# A minibinder against the helical face of MIX23

A valine flanked by an arginine and a glutamate sits in the middle of this site on Protein MIX23 from Polyphaga, a small hydrophobic knob among charged side chains. The 76-residue minibinder lays its second and third helices along this surface. All structures here are computed, and the effect of each swap is inferred from prediction rather than measured.

Target sequence: MENTLQCADFSLFEEMLKNMRRMDDLIINTLNTVIPTDSFHPDGKAACLDLKKQLDDSYTKREDALKHCITVTTNDVRKLKASRENDSNNLQLLKQLKAEQTKLKMLRVELGAEELIKERTTKVFNERCRKYLSGISLP

Starting binder: MTLDEVLEEARRALPDQPAFVRKIERLINDFFEWARRDAEENAGLSPNGGAEAARDFAQLERHMSPKLLKIIADYQ

Folding the sequences together gives this model.
Amino acid sequence: MENTLQCADFSLFEEMLKNMRRMDDLIINTLNTVIPTDSFHPDGKAACLDLKKQLDDSYTKREDALKHCITVTTNDVRKLKASRENDSNNLQLLKQLKAEQTKLKMLRVELGAEELIKERTTKVFNERCRKYLSGISLP
Amino acid sequence: MTLDEVLEEARRALPDQPAFVRKIERLINDFFEWARRDAEENAGLSPNGGAEAARDFAQLERHMSPKLLKIIADYQ
């Protein structure tokens, strides 16, 4: 229900997504502060594992919200197309259909961007944490 | 900035990262293909559908370009 309401107002959804993406920036800043590349830090393994979990949880939350809204919006497009088959001169339905199609395009762009953001975040994490996590497979 | 120009910027900024640049290229190409299909559908929906689809594409391009540029800059 809450995700459905957020999907209806794309501006609110995009603001939520921007705020969640800021979590990655905060985690990267923590990596740079707590796990400097210049020296071995004795708590580094525990810090890296905790930060990895935070990054994975943050990405999963964003991905799930995007996939949910894509599903909801795709269904709304299908319903509007069906409604127009019996009411093709209804300009309000056409306006609604075009708005939902634009929202769907924006959601798909944001989902594609999530994959690129994850790759960047993974690169930084591996650079900082590789020496503490040898023997653990990292993505 | 157009998506073609964003792709050229990715190539310029990330010369040692061809795999990541190819992922950006794929995302851009998938967007162009999807937008083209949508424009063909909208041309069939109303007399002005083609012009409206072109304006919608330009709006989406303006939305997408700054996000990709930030990703490119952050990946450097």

Each round makes one swap in the template, the best binder so far.

## The central valine and its charged surroundings

Round 1 is Phe31Ile, on helix 2, where the phenylalanine rests against target Val109. The swap yields a binder predicted to grip the target more firmly than the start, and it becomes the template. Ile31 still meets the valine, and now binder Trp34 and Leu60 reach it too. The smaller side chain probably lets its neighbours close in.

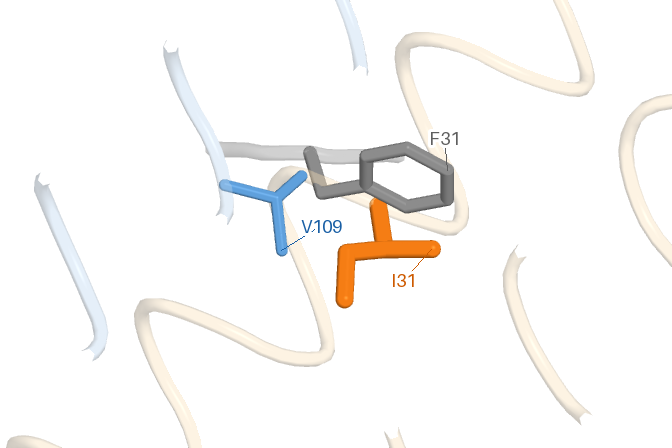
Phe31Ile beside target Val109, with the old side chain gray, the new one orange and the target's residues blue. The close-ups each come from a single predicted structure, whose polar contacts are dashed; only those that persist from model to model count as bonds in the text.

His63Phe replaces a helix 3 histidine that hydrogen bonds to target Glu14 and Glu110 and touches Met106. It should leave an equally good binder, so the template stays. The phenyl ring lies against the same residues and target Phe10, perhaps making up in packing for the lost hydrogen bonds.

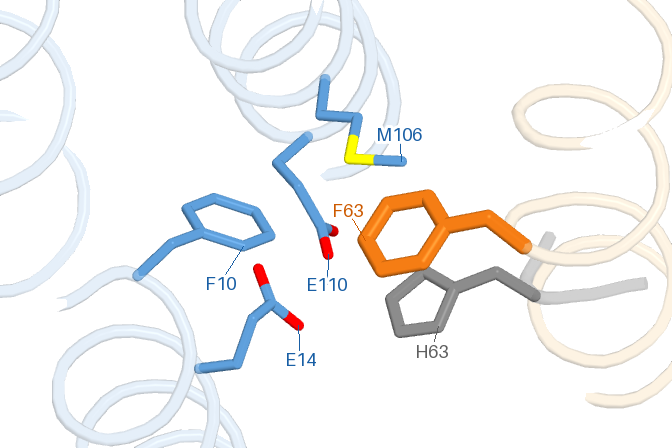
His63Phe among target Phe10, Glu14, Met106 and Glu110.

Lys70Glu reverses a helix 3 charge that pairs with target Asp25 but also lies near target Arg120. No real change in binding is predicted, and Lys70 stays. The glutamate finds no lasting partner, so losing an attraction and a repulsion together may even out.

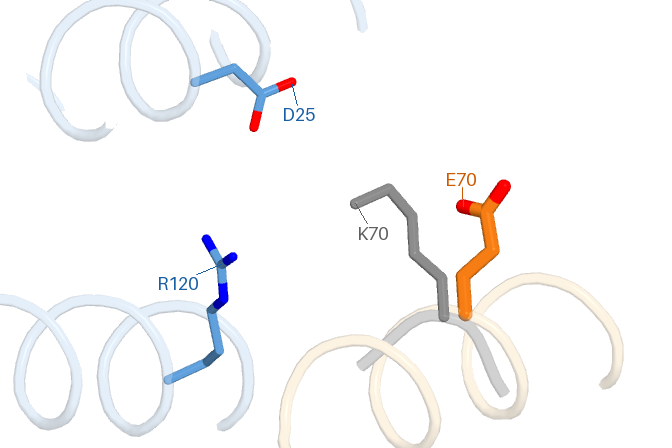
Lys70Glu with target Asp25 and Arg120.

## Along the hydrophobic stripe

Next comes Trp34Phe, where the helix 2 indole covers target Lys105, Arg108 and Val109. Modelled binding is essentially unaffected, and the template keeps its tryptophan. Phenylalanine reaches the same residues, which suggests that the larger ring adds little.

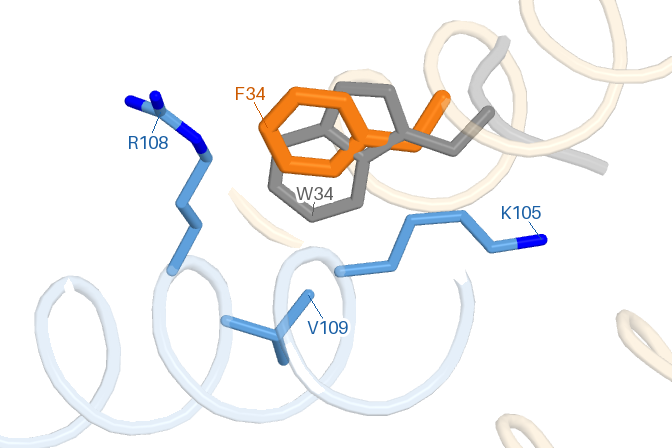
Trp34Phe against target Lys105, Arg108 and Val109.

Leu68Met alters a helix 3 residue that only grazes target Leu116. Judged against the template, the variant's predicted hold is neither firmer nor looser, and it is set aside. Methionine makes the same glancing contact.

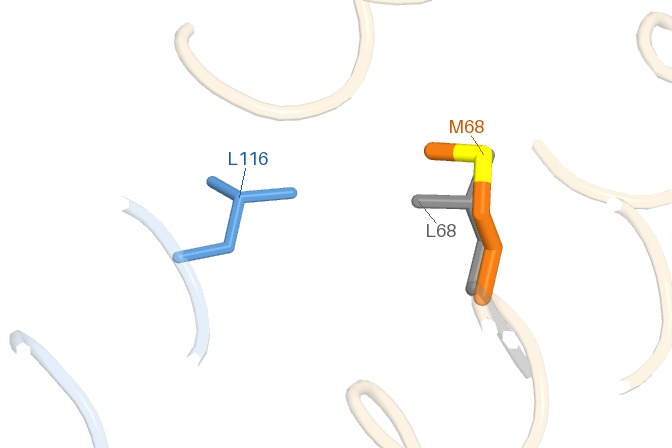
Leu68Met near target Leu116.

Ile71Met lies a turn further on, where isoleucine sits against target Leu116 and Ile117. The resulting binder is computed to grip about as firmly as the template, which is retained. Methionine preserves that hydrophobic contact, apparently enough even though the salt bridges from binder Lys23 and Lys70 drop away.

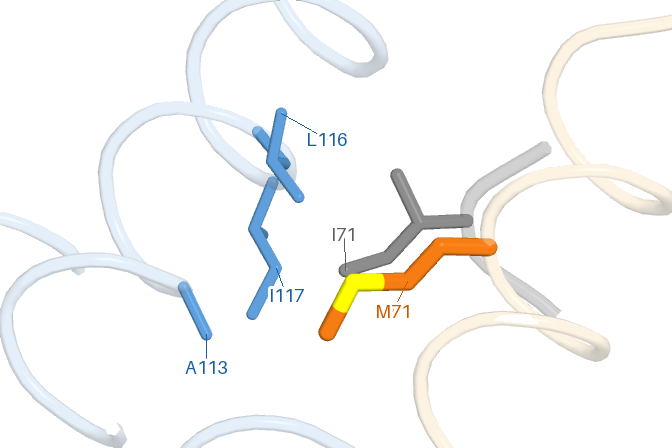
Ile71Met with target Ala113, Leu116 and Ile117.

Ala39Leu enlarges a helix 2 residue that has no persistent contact with the target. Swapping it in should leave an equally good binder, so Ala39 remains. Leucine does not engage the target either, and its extra hydrophobic surface presumably goes unused.

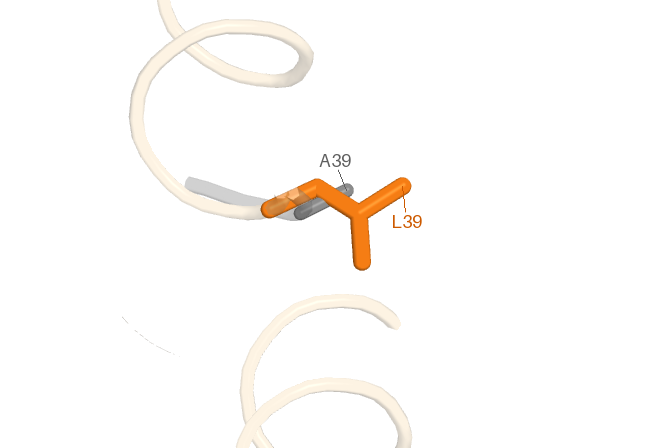
Ala39Leu, with no target residue near enough to draw.

## The polar ends of the site

Lys23Ser shortens a helix 2 lysine that lies along target Glu119 and forms a salt bridge with it. The predicted change in binding is negligible, and the template stands. Serine hydrogen bonds to the same glutamate, so a neutral polar partner may suffice.

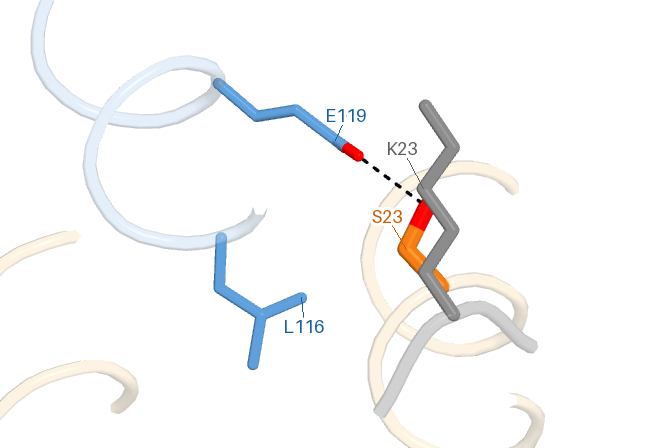
Lys23Ser beside target Leu116 and Glu119.

Round 9 examines Glu52Asp, at a helix 3 carboxylate paired with target Lys98. Computed binding is about the same, and Glu52 is kept. Aspartate still makes the salt bridge, probably because the flexible lysine can accommodate a shorter partner.

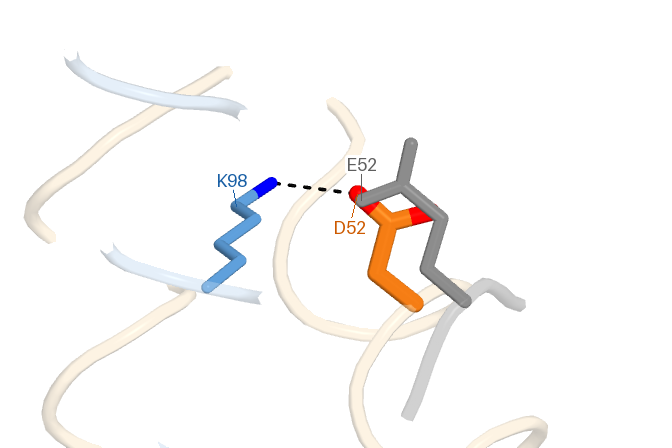
Glu52Asp with target Lys98.

Glu41Asp shortens a helix 2 glutamate that, in this template, just brushes target Gln101. The variant's expected hold is neither firmer nor looser, and it is not carried forward. Aspartate has no regular contact with the target, but there seems to have been little to lose.

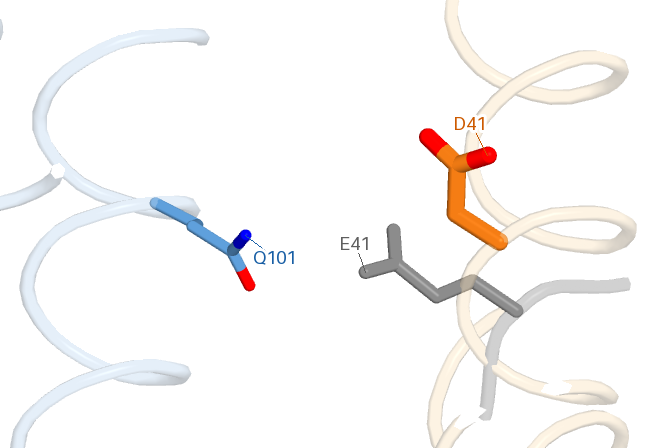
Glu41Asp near target Gln101.

Gly49Ser adds a side chain early in helix 3, where glycine makes no consistent contact with the target. This yields a binder predicted to grip more firmly, and it becomes the template. The new hydroxyl hydrogen bonds to target Lys98, while binder Asn42 settles against that lysine and hydrogen bonds to target Gln101. This small polar network likely secures the end of the interface, and replacing a flexible glycine may also steady the backbone.

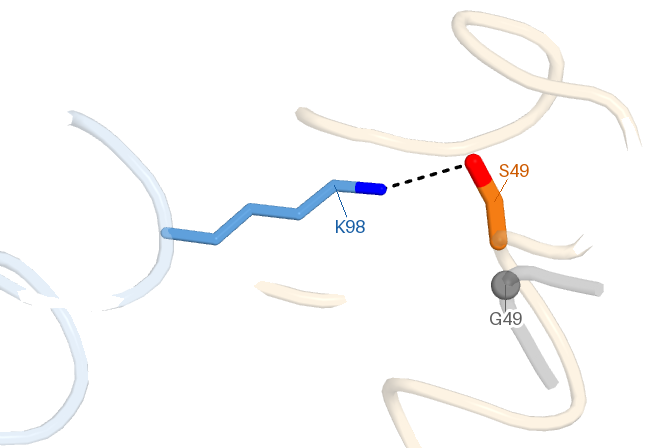
Gly49Ser beside target Lys98.

## Where helix 3 faces the middle of the site

Met64Ala cuts a long side chain that leans on target Val109 down to a methyl group. The swap is predicted to leave a stronger binder, and it joins the template. Ala64 still touches the valine, and binder His63 gains contact with target Phe10, Val109 and Glu110, although binder Asp56 loses its hydrogen bond to target Thr102. As at position 31, less bulk seems to allow a closer fit around the valine.

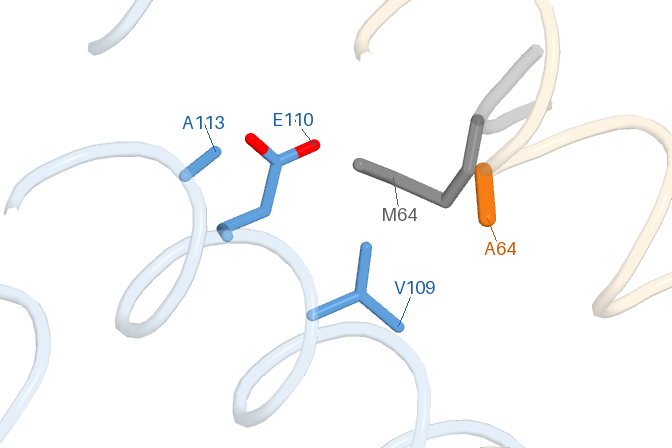
Met64Ala with target Val109, Glu110 and Ala113.

Asp56Glu lengthens an aspartate that now only skims target Lys98 and Thr102. The prediction shows no appreciable change in binding, so Asp56 stays. Glutamate reaches far enough to lie against the lysine, but may add little where other binder residues already engage it.

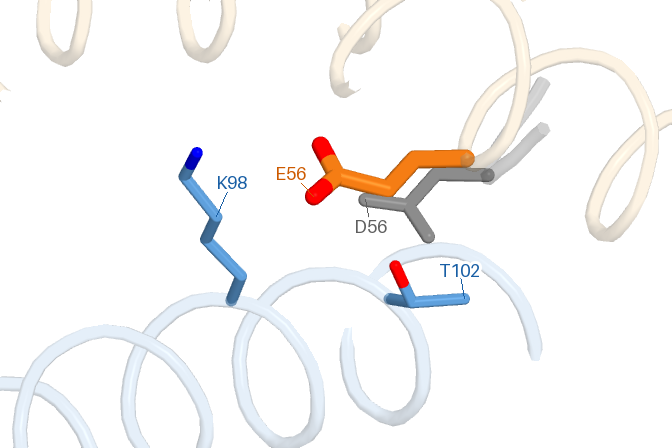
Asp56Glu near target Lys98 and Thr102.

## The helix 2 flank

Lys23Arg returns to the binder's salt bridge with target Glu119. Modelled binding is unaffected, and the lysine is retained. Arginine forms the same bridge, and with serine also tolerated, the position looks undemanding.

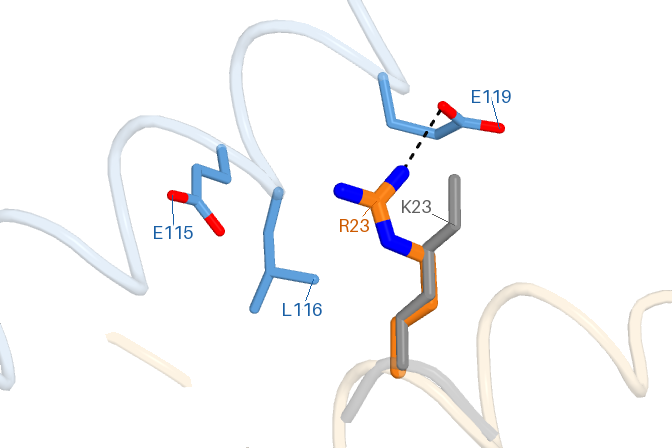
Lys23Arg with target Glu115, Leu116 and Glu119.

Asp38Ser removes a carboxylate that touches target Gln101 and pairs with target Lys105. Against the template, the predicted hold is neither firmer nor looser, so the swap is left out. Serine hydrogen bonds to the lysine, which plausibly stands in for the salt bridge.

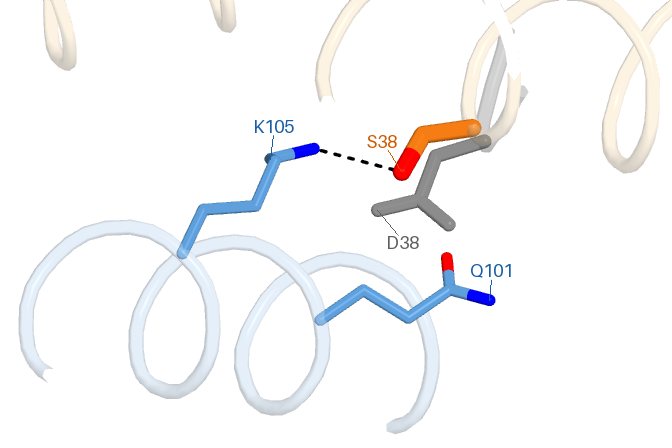
Asp38Ser beside target Gln101 and Lys105.

Trp34Ala strips away the ring that spans target Lys105, Arg108 and Val109. The binder is computed to grip just as firmly, and the template is unchanged. Alanine keeps only the contact with the lysine, and the contacts do not explain why so large a loss costs so little.

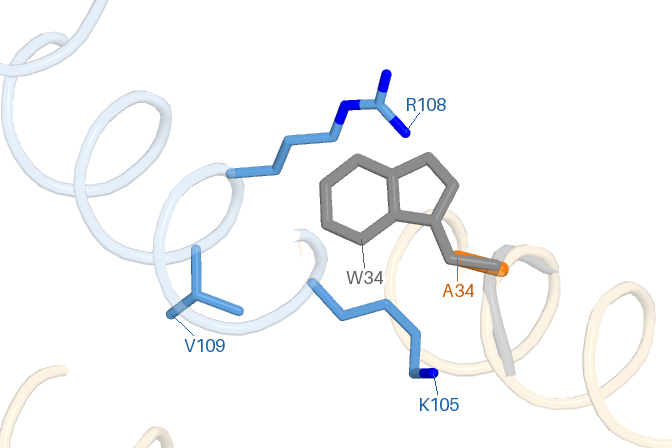
Trp34Ala with target Lys105, Arg108 and Val109.

Asn42Leu replaces the amide that rests on target Lys98 and hydrogen bonds to target Gln101. It is expected to leave an equally good binder, and Asn42 remains. Leucine keeps the lysine contact but cannot make the hydrogen bond. Meanwhile binder Asp56 gains a hydrogen bond to target Thr102 and a salt bridge to target Lys105, which may compensate.

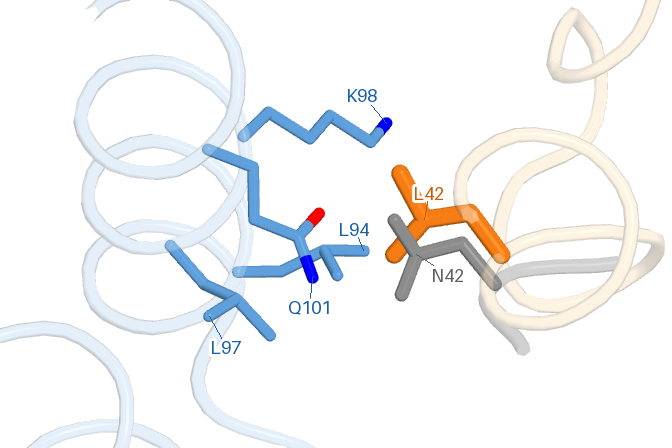
Asn42Leu among target Leu94, Leu97, Lys98 and Gln101.

## The charged rim beside helix 3

Asp74Glu extends an aspartate in marginal contact with target Arg120. Predicted binding shows no real change, and the aspartate stays. The longer side chain approaches the like charge of target Asp25, a repulsion that solvent may screen at this edge.

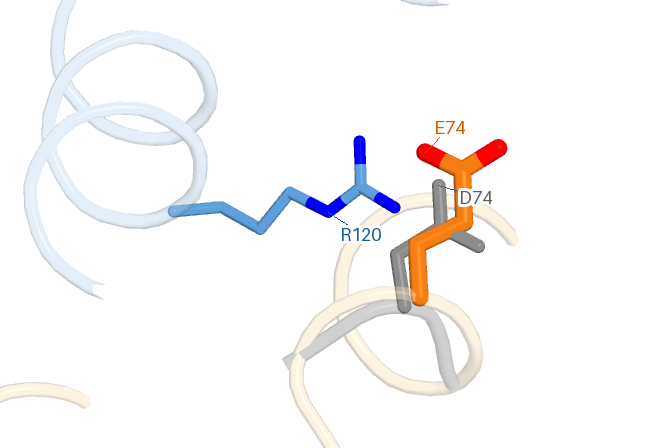
Asp74Glu near target Arg120.

Lys67Ala removes a lysine that forms salt bridges with target Glu14 and Glu110 while sitting close to target Arg21. Modelled binding is essentially unaffected, and Lys67 is kept. Alanine only brushes target Glu110, so relief from the nearby arginine may offset the lost bridges.

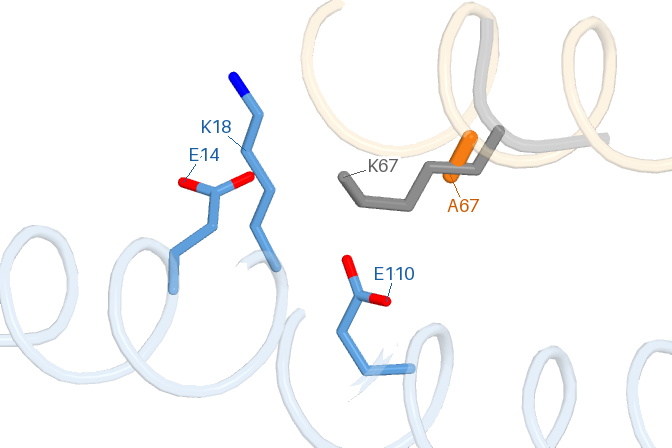
Lys67Ala with target Glu14, Lys18 and Glu110.

## The whole interface

The best design of the series carries Phe31Ile/Gly49Ser/Met64Ala. It is predicted to bind far better than the start, and its interface is modelled with confidence.

Final binder: MTLDEVLEEARRALPDQPAFVRKIERLINDIFEWARRDAEENAGLSPNSGAEAARDFAQLERHASPKLLKIIADYQ

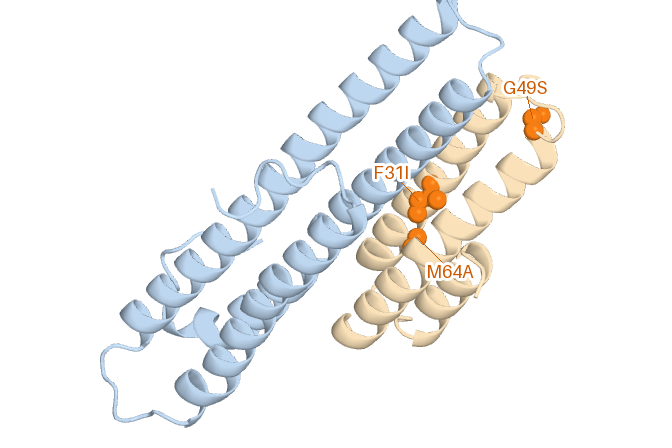
The final complex, with the target pale blue, the binder pale orange and the side chains that differ from the start as orange spheres.

The predictions favor compact hydrophobic side chains around target Val109, with isoleucine at binder position 31 and alanine at 64, surrounded by Trp34, Leu60 and His63. Toward one end, binder Phe20, Ile24 and Ile71 cover target Leu116, while binder Leu27 lies over target Gly112 and binder Tyr75 against target Glu119, Arg120 and Lys123. Of that group only position 71 is varied, and it accepts methionine. At the other end, the predictions favor a serine at binder position 49 to hydrogen bond with target Lys98, alongside binder Asn42, Ser46 and an acidic residue at 52.

The charged rim appears forgiving, since the salt bridges from binder positions 23, 38, 67 and 70 can each be given up singly at little predicted cost, as can the ring at 34. What the predictions disfavor is the bulk of phenylalanine at 31 or methionine at 64 beside the central valine, and a glycine at 49 with no side chain to offer the target's lysine.